Shaping a nanobody interface on UPF0235 protein F2940_03195

This site posed the problem of gripping a mixed surface, where exposed tryptophans and aliphatic side chains lay among polar loops and short strands. A binder had to cover the greasy patches without stranding backbone groups that needed hydrogen bonds. The target was UPF0235 protein F2940_03195 from an Actinomycetota bacterium, possibly a single domain of it, and the binder was a 121-residue nanobody. All structures and binding outcomes here came from computation, and none was measured.

Target sequence: MNDPHLWWEGTATGMNLFVRVVPGAKKSEIAAITAEYVRIRLHAQAVEGQANAELLRFIAQWCNVRKSAVSLVNGEHARLKKVAIDGLYCPPDTTMF

Starting nanobody: QVQLVESGGGLVQAGGSLRLSCAASGFTSSSNIMYWYRQAPGKEREWVAAITSDGSIIRYADSVKGRFTISRDNAKNTVYLQMNSLKPEDTAVYYCNVLEFIDEILIKTYWGQGTQVTVSA

Backbone model:
Amino acid sequence: MNDPHLWWEGTATGMNLFVRVVPGAKKSEIAAITAEYVRIRLHAQAVEGQANAELLRFIAQWCNVRKSAVSLVNGEHARLKKVAIDGLYCPPDTTMF
Amino acid sequence: QVQLVESGGGLVQAGGSLRLSCAASGFTSSSNIMYWYRQAPGKEREWVAAITSDGSIIRYADSVKGRFTISRDNAKNTVYLQMNSLKPEDTAVYYCNVLEFIDEILIKTYWGQGTQVTVSA
């Protein structure tokens, strides 16, 4: 991976997202999108496995893909996480948030 | 209203070069990311290259690294894709795509109509 990166990038099978997570929120939501990452607040305890599971669930919902299409590539223990989405080749519009 | 117009496609022999242009207009924000995508018949659309509005981040798909160069001229609101050492596998409709950052959480996405690139053996 090149440094610096964009908040998302294409792959041979779909795309990657670069995400910063904030656990312990009342609802899961996109908090900000910058050129380099998307910040997501998660309705999950600050327990690593629970936060990662909720992150993947939220991204699948946001991107309207099956949960099995979303996986954590790296950053399991880090503030900045890389998430793969198979079968989706660009992010959805975020016209609301 | 944002409009994107691609040009520069055509027929070229393998090993040749083409330069694609994407002329953009109608932005309400100076912050955006411009992308090139391509889609070959019967295949999924794939990302090719990206450049931020200030040029600070430039990225390429592995399949085109070293052969393609993305650049932009902000005075003309135009993004270019210089394609060298073209291969038959590069044959596709090439699309310009822009993500415009309206504010911290609102982005807008726009697509051009595409321009055909055909690389003959």
């Amino acid at each position: 991976m090149n440094d610096p990166h964009l908040w998302w990038e294409g792959t041979a099978t779909g795309m990657n997202l670069f995400v910063r997570v904030v656990p312990g929120a009342k609802k899961s939501e996109i908090a900000a999108i910058t050129a380099e990452y998307v910040r997501i607040r998660l309705h999950a305890q600050a327990v690593e496995g629970q936060a990662n599971a909720e992150l993947l669930r939220f991204i699948a919902q946001w991107c309207n893909v099956r949960k099995s299409a979303v996986s954590l590539v790296n950053g399991e223990h880090a503030r900045l996480k890389k998430v793969a989405i198979d079968g989706l080749y660009c992010p959805p519009d975020t016209t609301m948030f | 209203q944002v409009q994107l117009v691609e040009s520069g496609g055509g027929l070229v022999q393998a090993g040749g070069s083409l330069r694609l242009s994407c002329a953009a207009s109608g932005f309400t924000s100076s912050s955006n990311i411009m992308y090139w995508y391509r889609q070959a018949p019967g295949k999924e659309r794939e990302w090719v290259a990206a450049i931020t509005s200030d040029g600070s981040i430039i990225r390429y798909a592995d399949s085109v690294k070293g052969r393609f160069t993305i650049s932009r001229d902000n005075a003309k609101n135009t993004v270019y894709l210089q394609m060298n050492s073209l291969k038959p596998e590069d044959t596709a409709v090439y699309y310009c795509n822009v993500l415009e950052f309206i504010d911290e959480i609102l982005i807008k996405t726009y697509w051009g109509q595409g321009t055909q690139v055909t690389v003959s053996a």

Residues are numbered sequentially along each chain, without an antibody numbering scheme. At the start, CDR1 and CDR2 lay mainly over the target's N-terminal stretch, P4 to E9, while CDR3 reached target W7, I33, T34 and the C-terminal tail. Each variant carried one or more swaps in the nanobody and was compared with the parent, the best design up to that point.

E104G, in CDR3, was predicted to boost binding greatly. The glutamate had made a backbone hydrogen bond to target I33, whereas glycine only brushed target I33 to A35. The pose shifted, and binder L106 took over the backbone pairing, while binder F101 gained target A35 and binder I105 gained target A32. Framework contacts with target W8 and Y89 were lost, as was binder R59's packing on target L6. Glycine's conformational freedom probably let the loop settle differently along the strand. This variant became the parent.

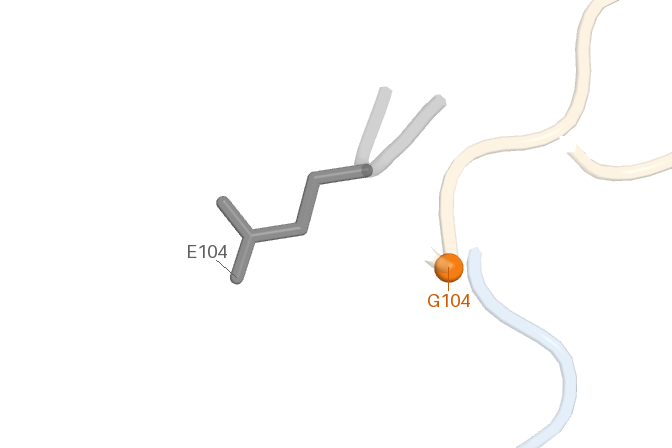
E104G with the old binder laid onto the new pose, the old side chain gray and the new residue orange; target residues, blue in the close-ups, are too distant to appear here. These views use one predicted model apiece and draw its polar contacts as dashes; the text counts only contacts that most of the models share.

T109Y, also in CDR3, was predicted to diminish binding. Threonine had packed against target T95, but tyrosine merely grazed target P91, D93 and T94. The ring apparently found nowhere to sit along this tail, and the parent was kept.

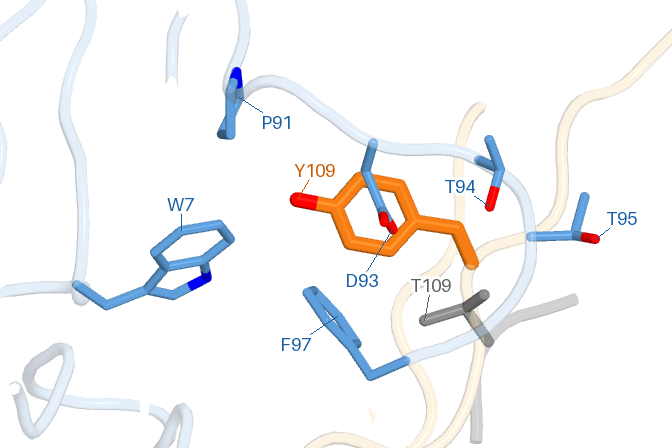
T109Y beside target W7, P91, D93, T94, T95 and F97.

Y35R+I105P was far less likely to bind, by the model. In the parent, Y35 of CDR1 hydrogen-bonded to target W7 and packed on W8, and binder I105 rested on target A32. The variant could not be placed reliably. A charge beside the tryptophans or a proline constraining CDR3 could each have been responsible.

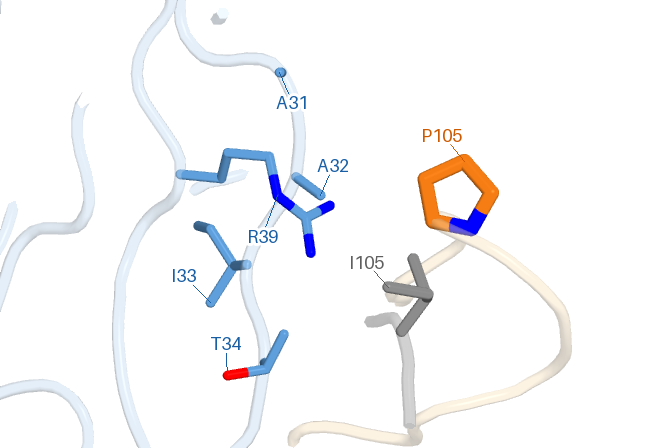
I105P laid onto the parent's pose, near target A31 to T34 and R39.

R59Q, in CDR2, was predicted to be advantageous. Arginine had hydrogen-bonded to the backbone of target P4, and glutamine packed against target L6 instead. A shorter, neutral side chain plausibly suited the edge of that hydrophobic patch better. The swap was carried forward.

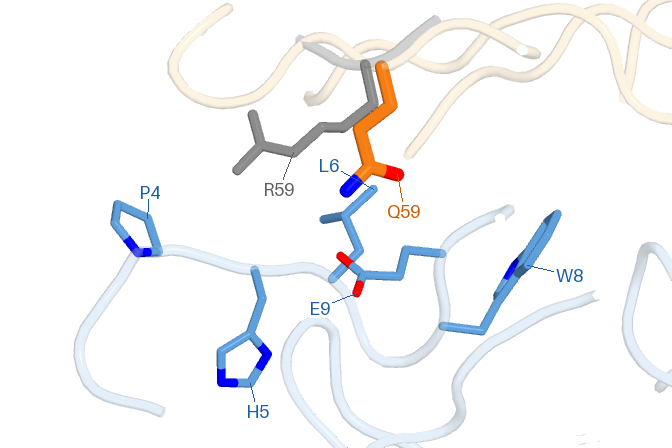
R59Q among target P4, H5, L6, W8 and E9.

S30D was predicted to be harmless, though no help. Neither serine nor aspartate held a lasting target contact from this CDR1 position, so the added charge presumably stayed in solvent. The parent was unchanged.

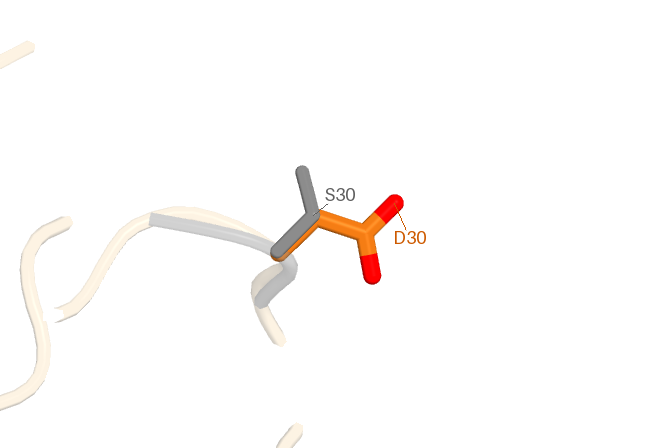
S30D, with no target residue near enough to draw.

The model rated I105V about as likely to bind as the parent. Isoleucine had packed on target A32, while valine only skimmed A32 and I33. That extra bit of CDR3 packing seemed to be worth little, and the swap was not adopted.

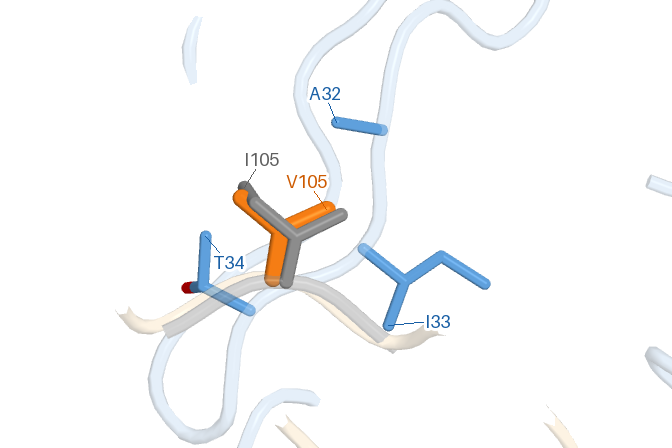
I105V next to target A32, I33 and T34.

F101L+T109N, both in CDR3, was predicted to be very damaging. Phenylalanine had covered target T34 and A35, but leucine scarcely reached A35. Asparagine replaced threonine's faint contacts with a hydrogen bond to target T94, while binder Y35 lost its bond to target W7 and binder I105 came off target A32. The new bond evidently did not offset the losses, though blame could not be divided between the swaps.

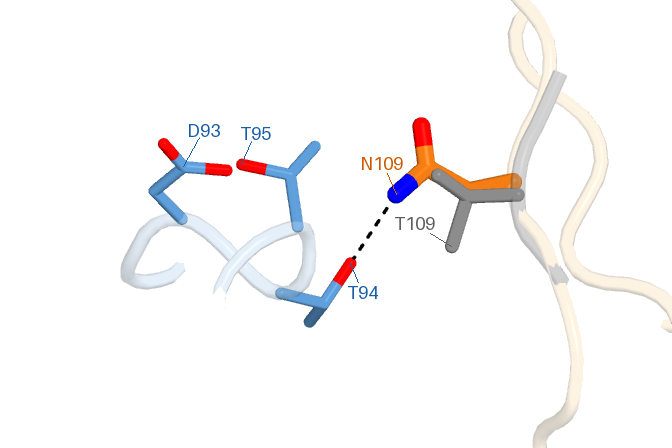
T109N beside target D93, T94 and T95.

With I33M+T52Q, predicted binding fell sharply. Binder I33, in CDR1, had bridged target L6 and A35, and binder T52, in CDR2, also packed on L6. No trustworthy pose emerged for the variant. Both swaps replaced compact, branched side chains with longer, flexible ones, and either may have spoiled the fit around that leucine.

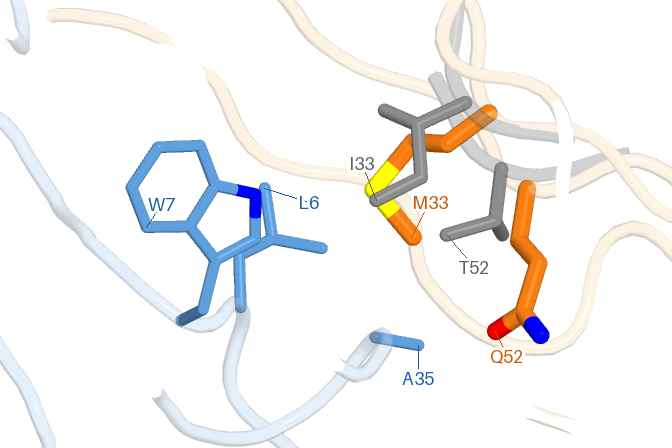
I33M+T52Q with target L6, W7 and A35.

I57T+T109G was predicted to be harmful. Isoleucine in CDR2 had spanned target P4, H5 and L6, whereas the smaller, more polar threonine kept only L6. Glycine at binder position 109 retained a faint touch on target T95 and gave up T94. The lost CDR2 packing looked the likelier cause, although this pair alone could not establish it.

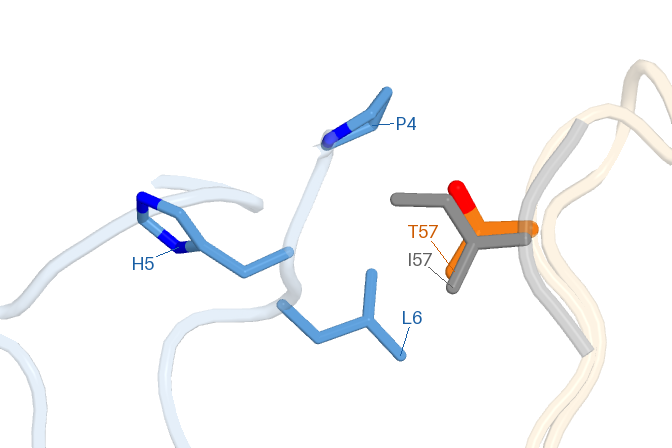
I57T against target P4, H5 and L6.

I57W was predicted to diminish binding severely. Tryptophan still packed on target P4, H5 and L6, but binder I33 lost target A35 and binder Q59 lost target L6. The bulky indole probably kept its own contacts by pushing its neighbours out of theirs.

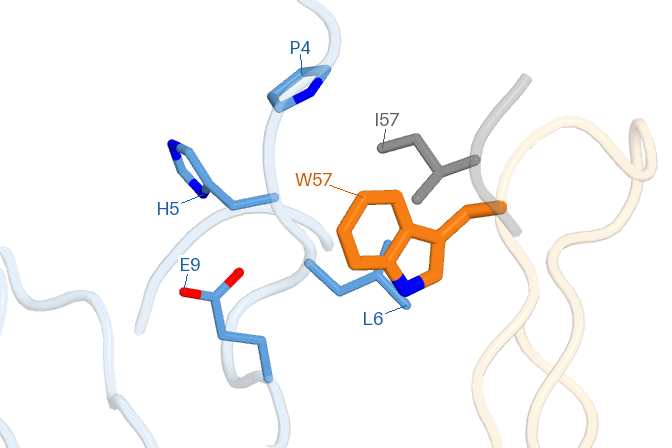
I57W with target P4, H5, L6 and E9.

Q59R+T109G was less likely to bind, by the model. Arginine again traded packing on target L6 for a hydrogen bond to the P4 backbone, and glycine remained barely in reach of target T95. Binder Y35 also lost its bond to target W8, and binder I57 slipped off target H5. This agreed with the earlier predicted preference for glutamine, and the parent stood.

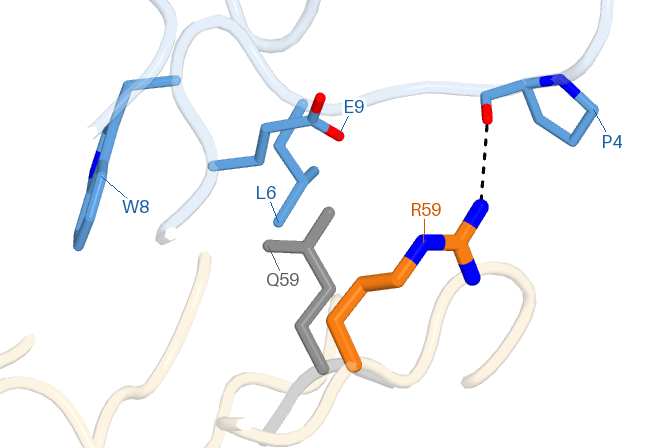
Q59R near target P4, L6, W8 and E9.

A50V, in CDR2, was predicted to be tolerated, with no gain. Valine packed on target L6, which alanine had hardly reached, but binder Q59 lost its own contact there. One contact seems simply to have replaced another, and alanine stayed.

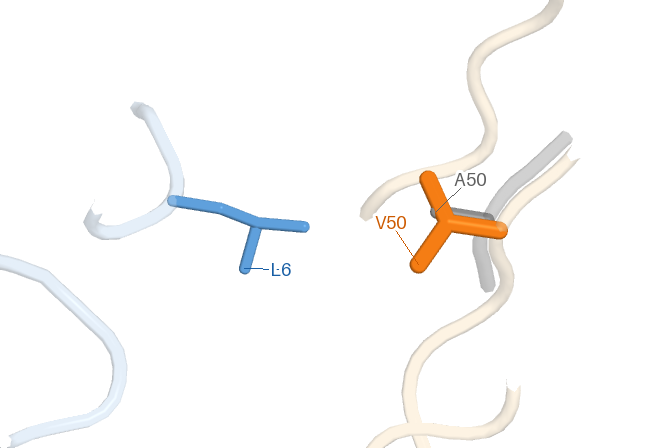
A50V beside target L6.

For I57T+F101L, the prediction was diminished binding. Threonine again let go of target P4 and H5, and leucine left target T34 while only grazing A35. Both swaps thinned the hydrophobic packing, so either could have contributed.

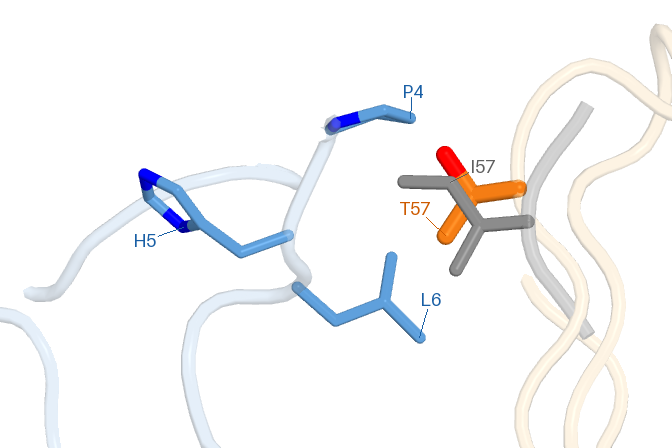
I57T facing target P4, H5 and L6.

T109G alone was predicted to leave binding essentially unchanged. Threonine's light contact with target T94 and T95 shrank to a light contact with T95. The swap was not adopted here, but its neutrality pointed to I57T and Q59R as the costly members of their pairs with it.

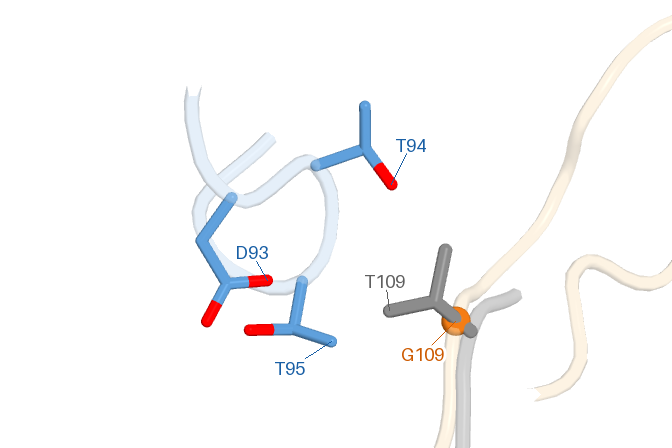
T109G alongside target D93, T94 and T95.

F101M was predicted to be harmful. Methionine only skirted target I33 to A35, where phenylalanine had packed on T34 and A35. Binder I105 lost target A32, and a new salt bridge between binder R45 and target D93 did not compensate. Together with the leucine variants, this suggested that a flat, rigid ring fitted that surface better than an aliphatic chain.

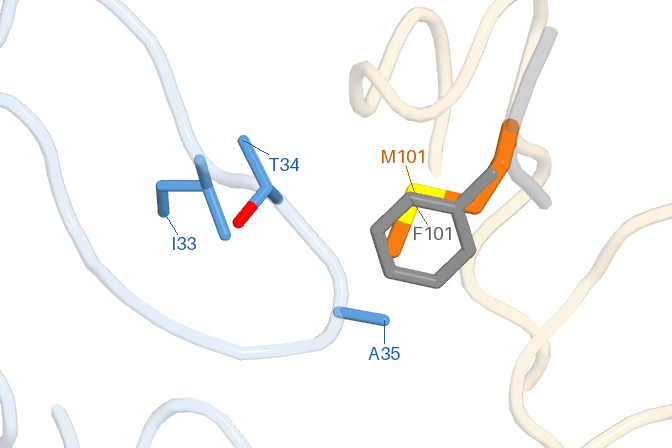
F101M against target I33, T34 and A35.

Y35I+T109G was predicted to boost binding. Isoleucine gave up tyrosine's hydrogen bonds to target W7 and W8 but still packed on W8, and glycine stayed marginal at target T95. The framework gained contacts: binder Y37 packed on target P91, binder E46 packed on target Y89, and binder W47 formed a backbone hydrogen bond with Y89. Since T109G alone had been neutral, Y35I was the probable source of the gain, perhaps because the smaller side chain let the framework approach. Both swaps entered the parent.

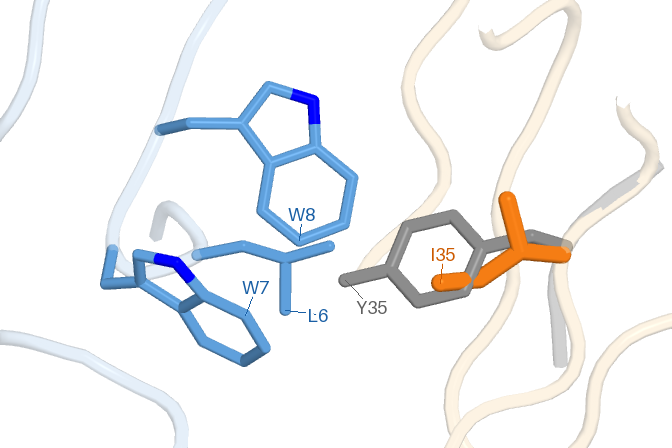
Y35I with target L6, W7 and W8.

G104M made the nanobody less likely to bind, by the model. Like glycine, methionine barely met target I33 to A35. Binder W47 gained target G10 and binder L106 moved from target T95 to T94, while binder L99 lost target W7. As with glutamate, the cost may have lain in how a side chain here restricted the loop. Glycine was retained.

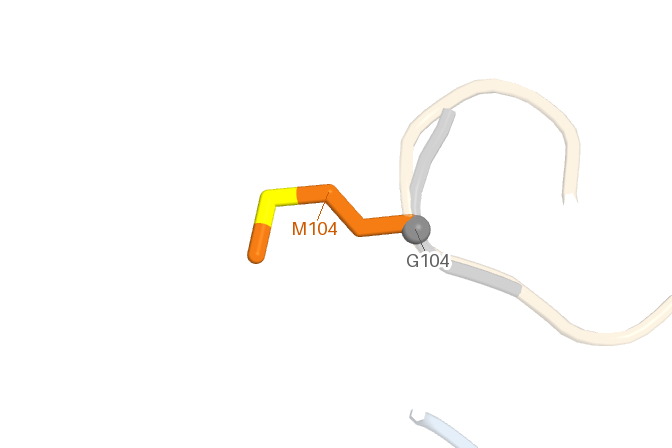
G104M, with no target residue close enough to show.

The best design overall was therefore the Y35I+T109G variant, which carried Y35I+R59Q+E104G+T109G relative to the start. It had a confidently modelled interface and was predicted to be far more likely to bind than the starting nanobody.

Final nanobody: QVQLVESGGGLVQAGGSLRLSCAASGFTSSSNIMIWYRQAPGKEREWVAAITSDGSIIQYADSVKGRFTISRDNAKNTVYLQMNSLKPEDTAVYYCNVLEFIDGILIKGYWGQGTQVTVSA

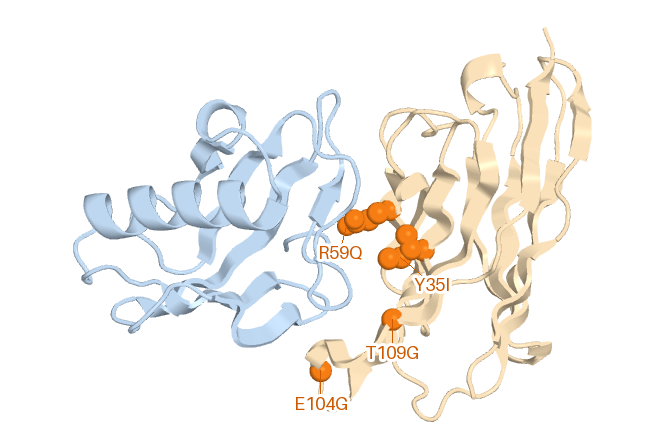
The whole final complex, with the target pale blue, the binder pale orange and the side chains that differ from the start as orange spheres.

For this target, the predictions favored closely fitted hydrophobic cover over the N-terminal stretch and backbone pairing at the edges. Binder I33 and I57 enclosed target L6, with position 57 preferring isoleucine to smaller or bulkier residues. Position 59 did best as neutral glutamine, which in the final model also hydrogen-bonded to the backbone of target L6 and W8. Position 35 favored a compact aliphatic side chain on target W8, with binder Y37, E46 and W47 meeting target Y89 to P91. In CDR3, L99 covered target W7, and the model preferred phenylalanine at 101 against target T34 and A35 and glycine at 104, with binder L106 paired to the backbone of target I33. Binder positions 30, 50 and 105 tolerated modest changes, and 109 needed no side chain. The predictions argued against large rings at 57 or 109, arginine at 59 and long side chains at 104, and, on the evidence of pairs only, against Y35R+I105P and I33M+T52Q.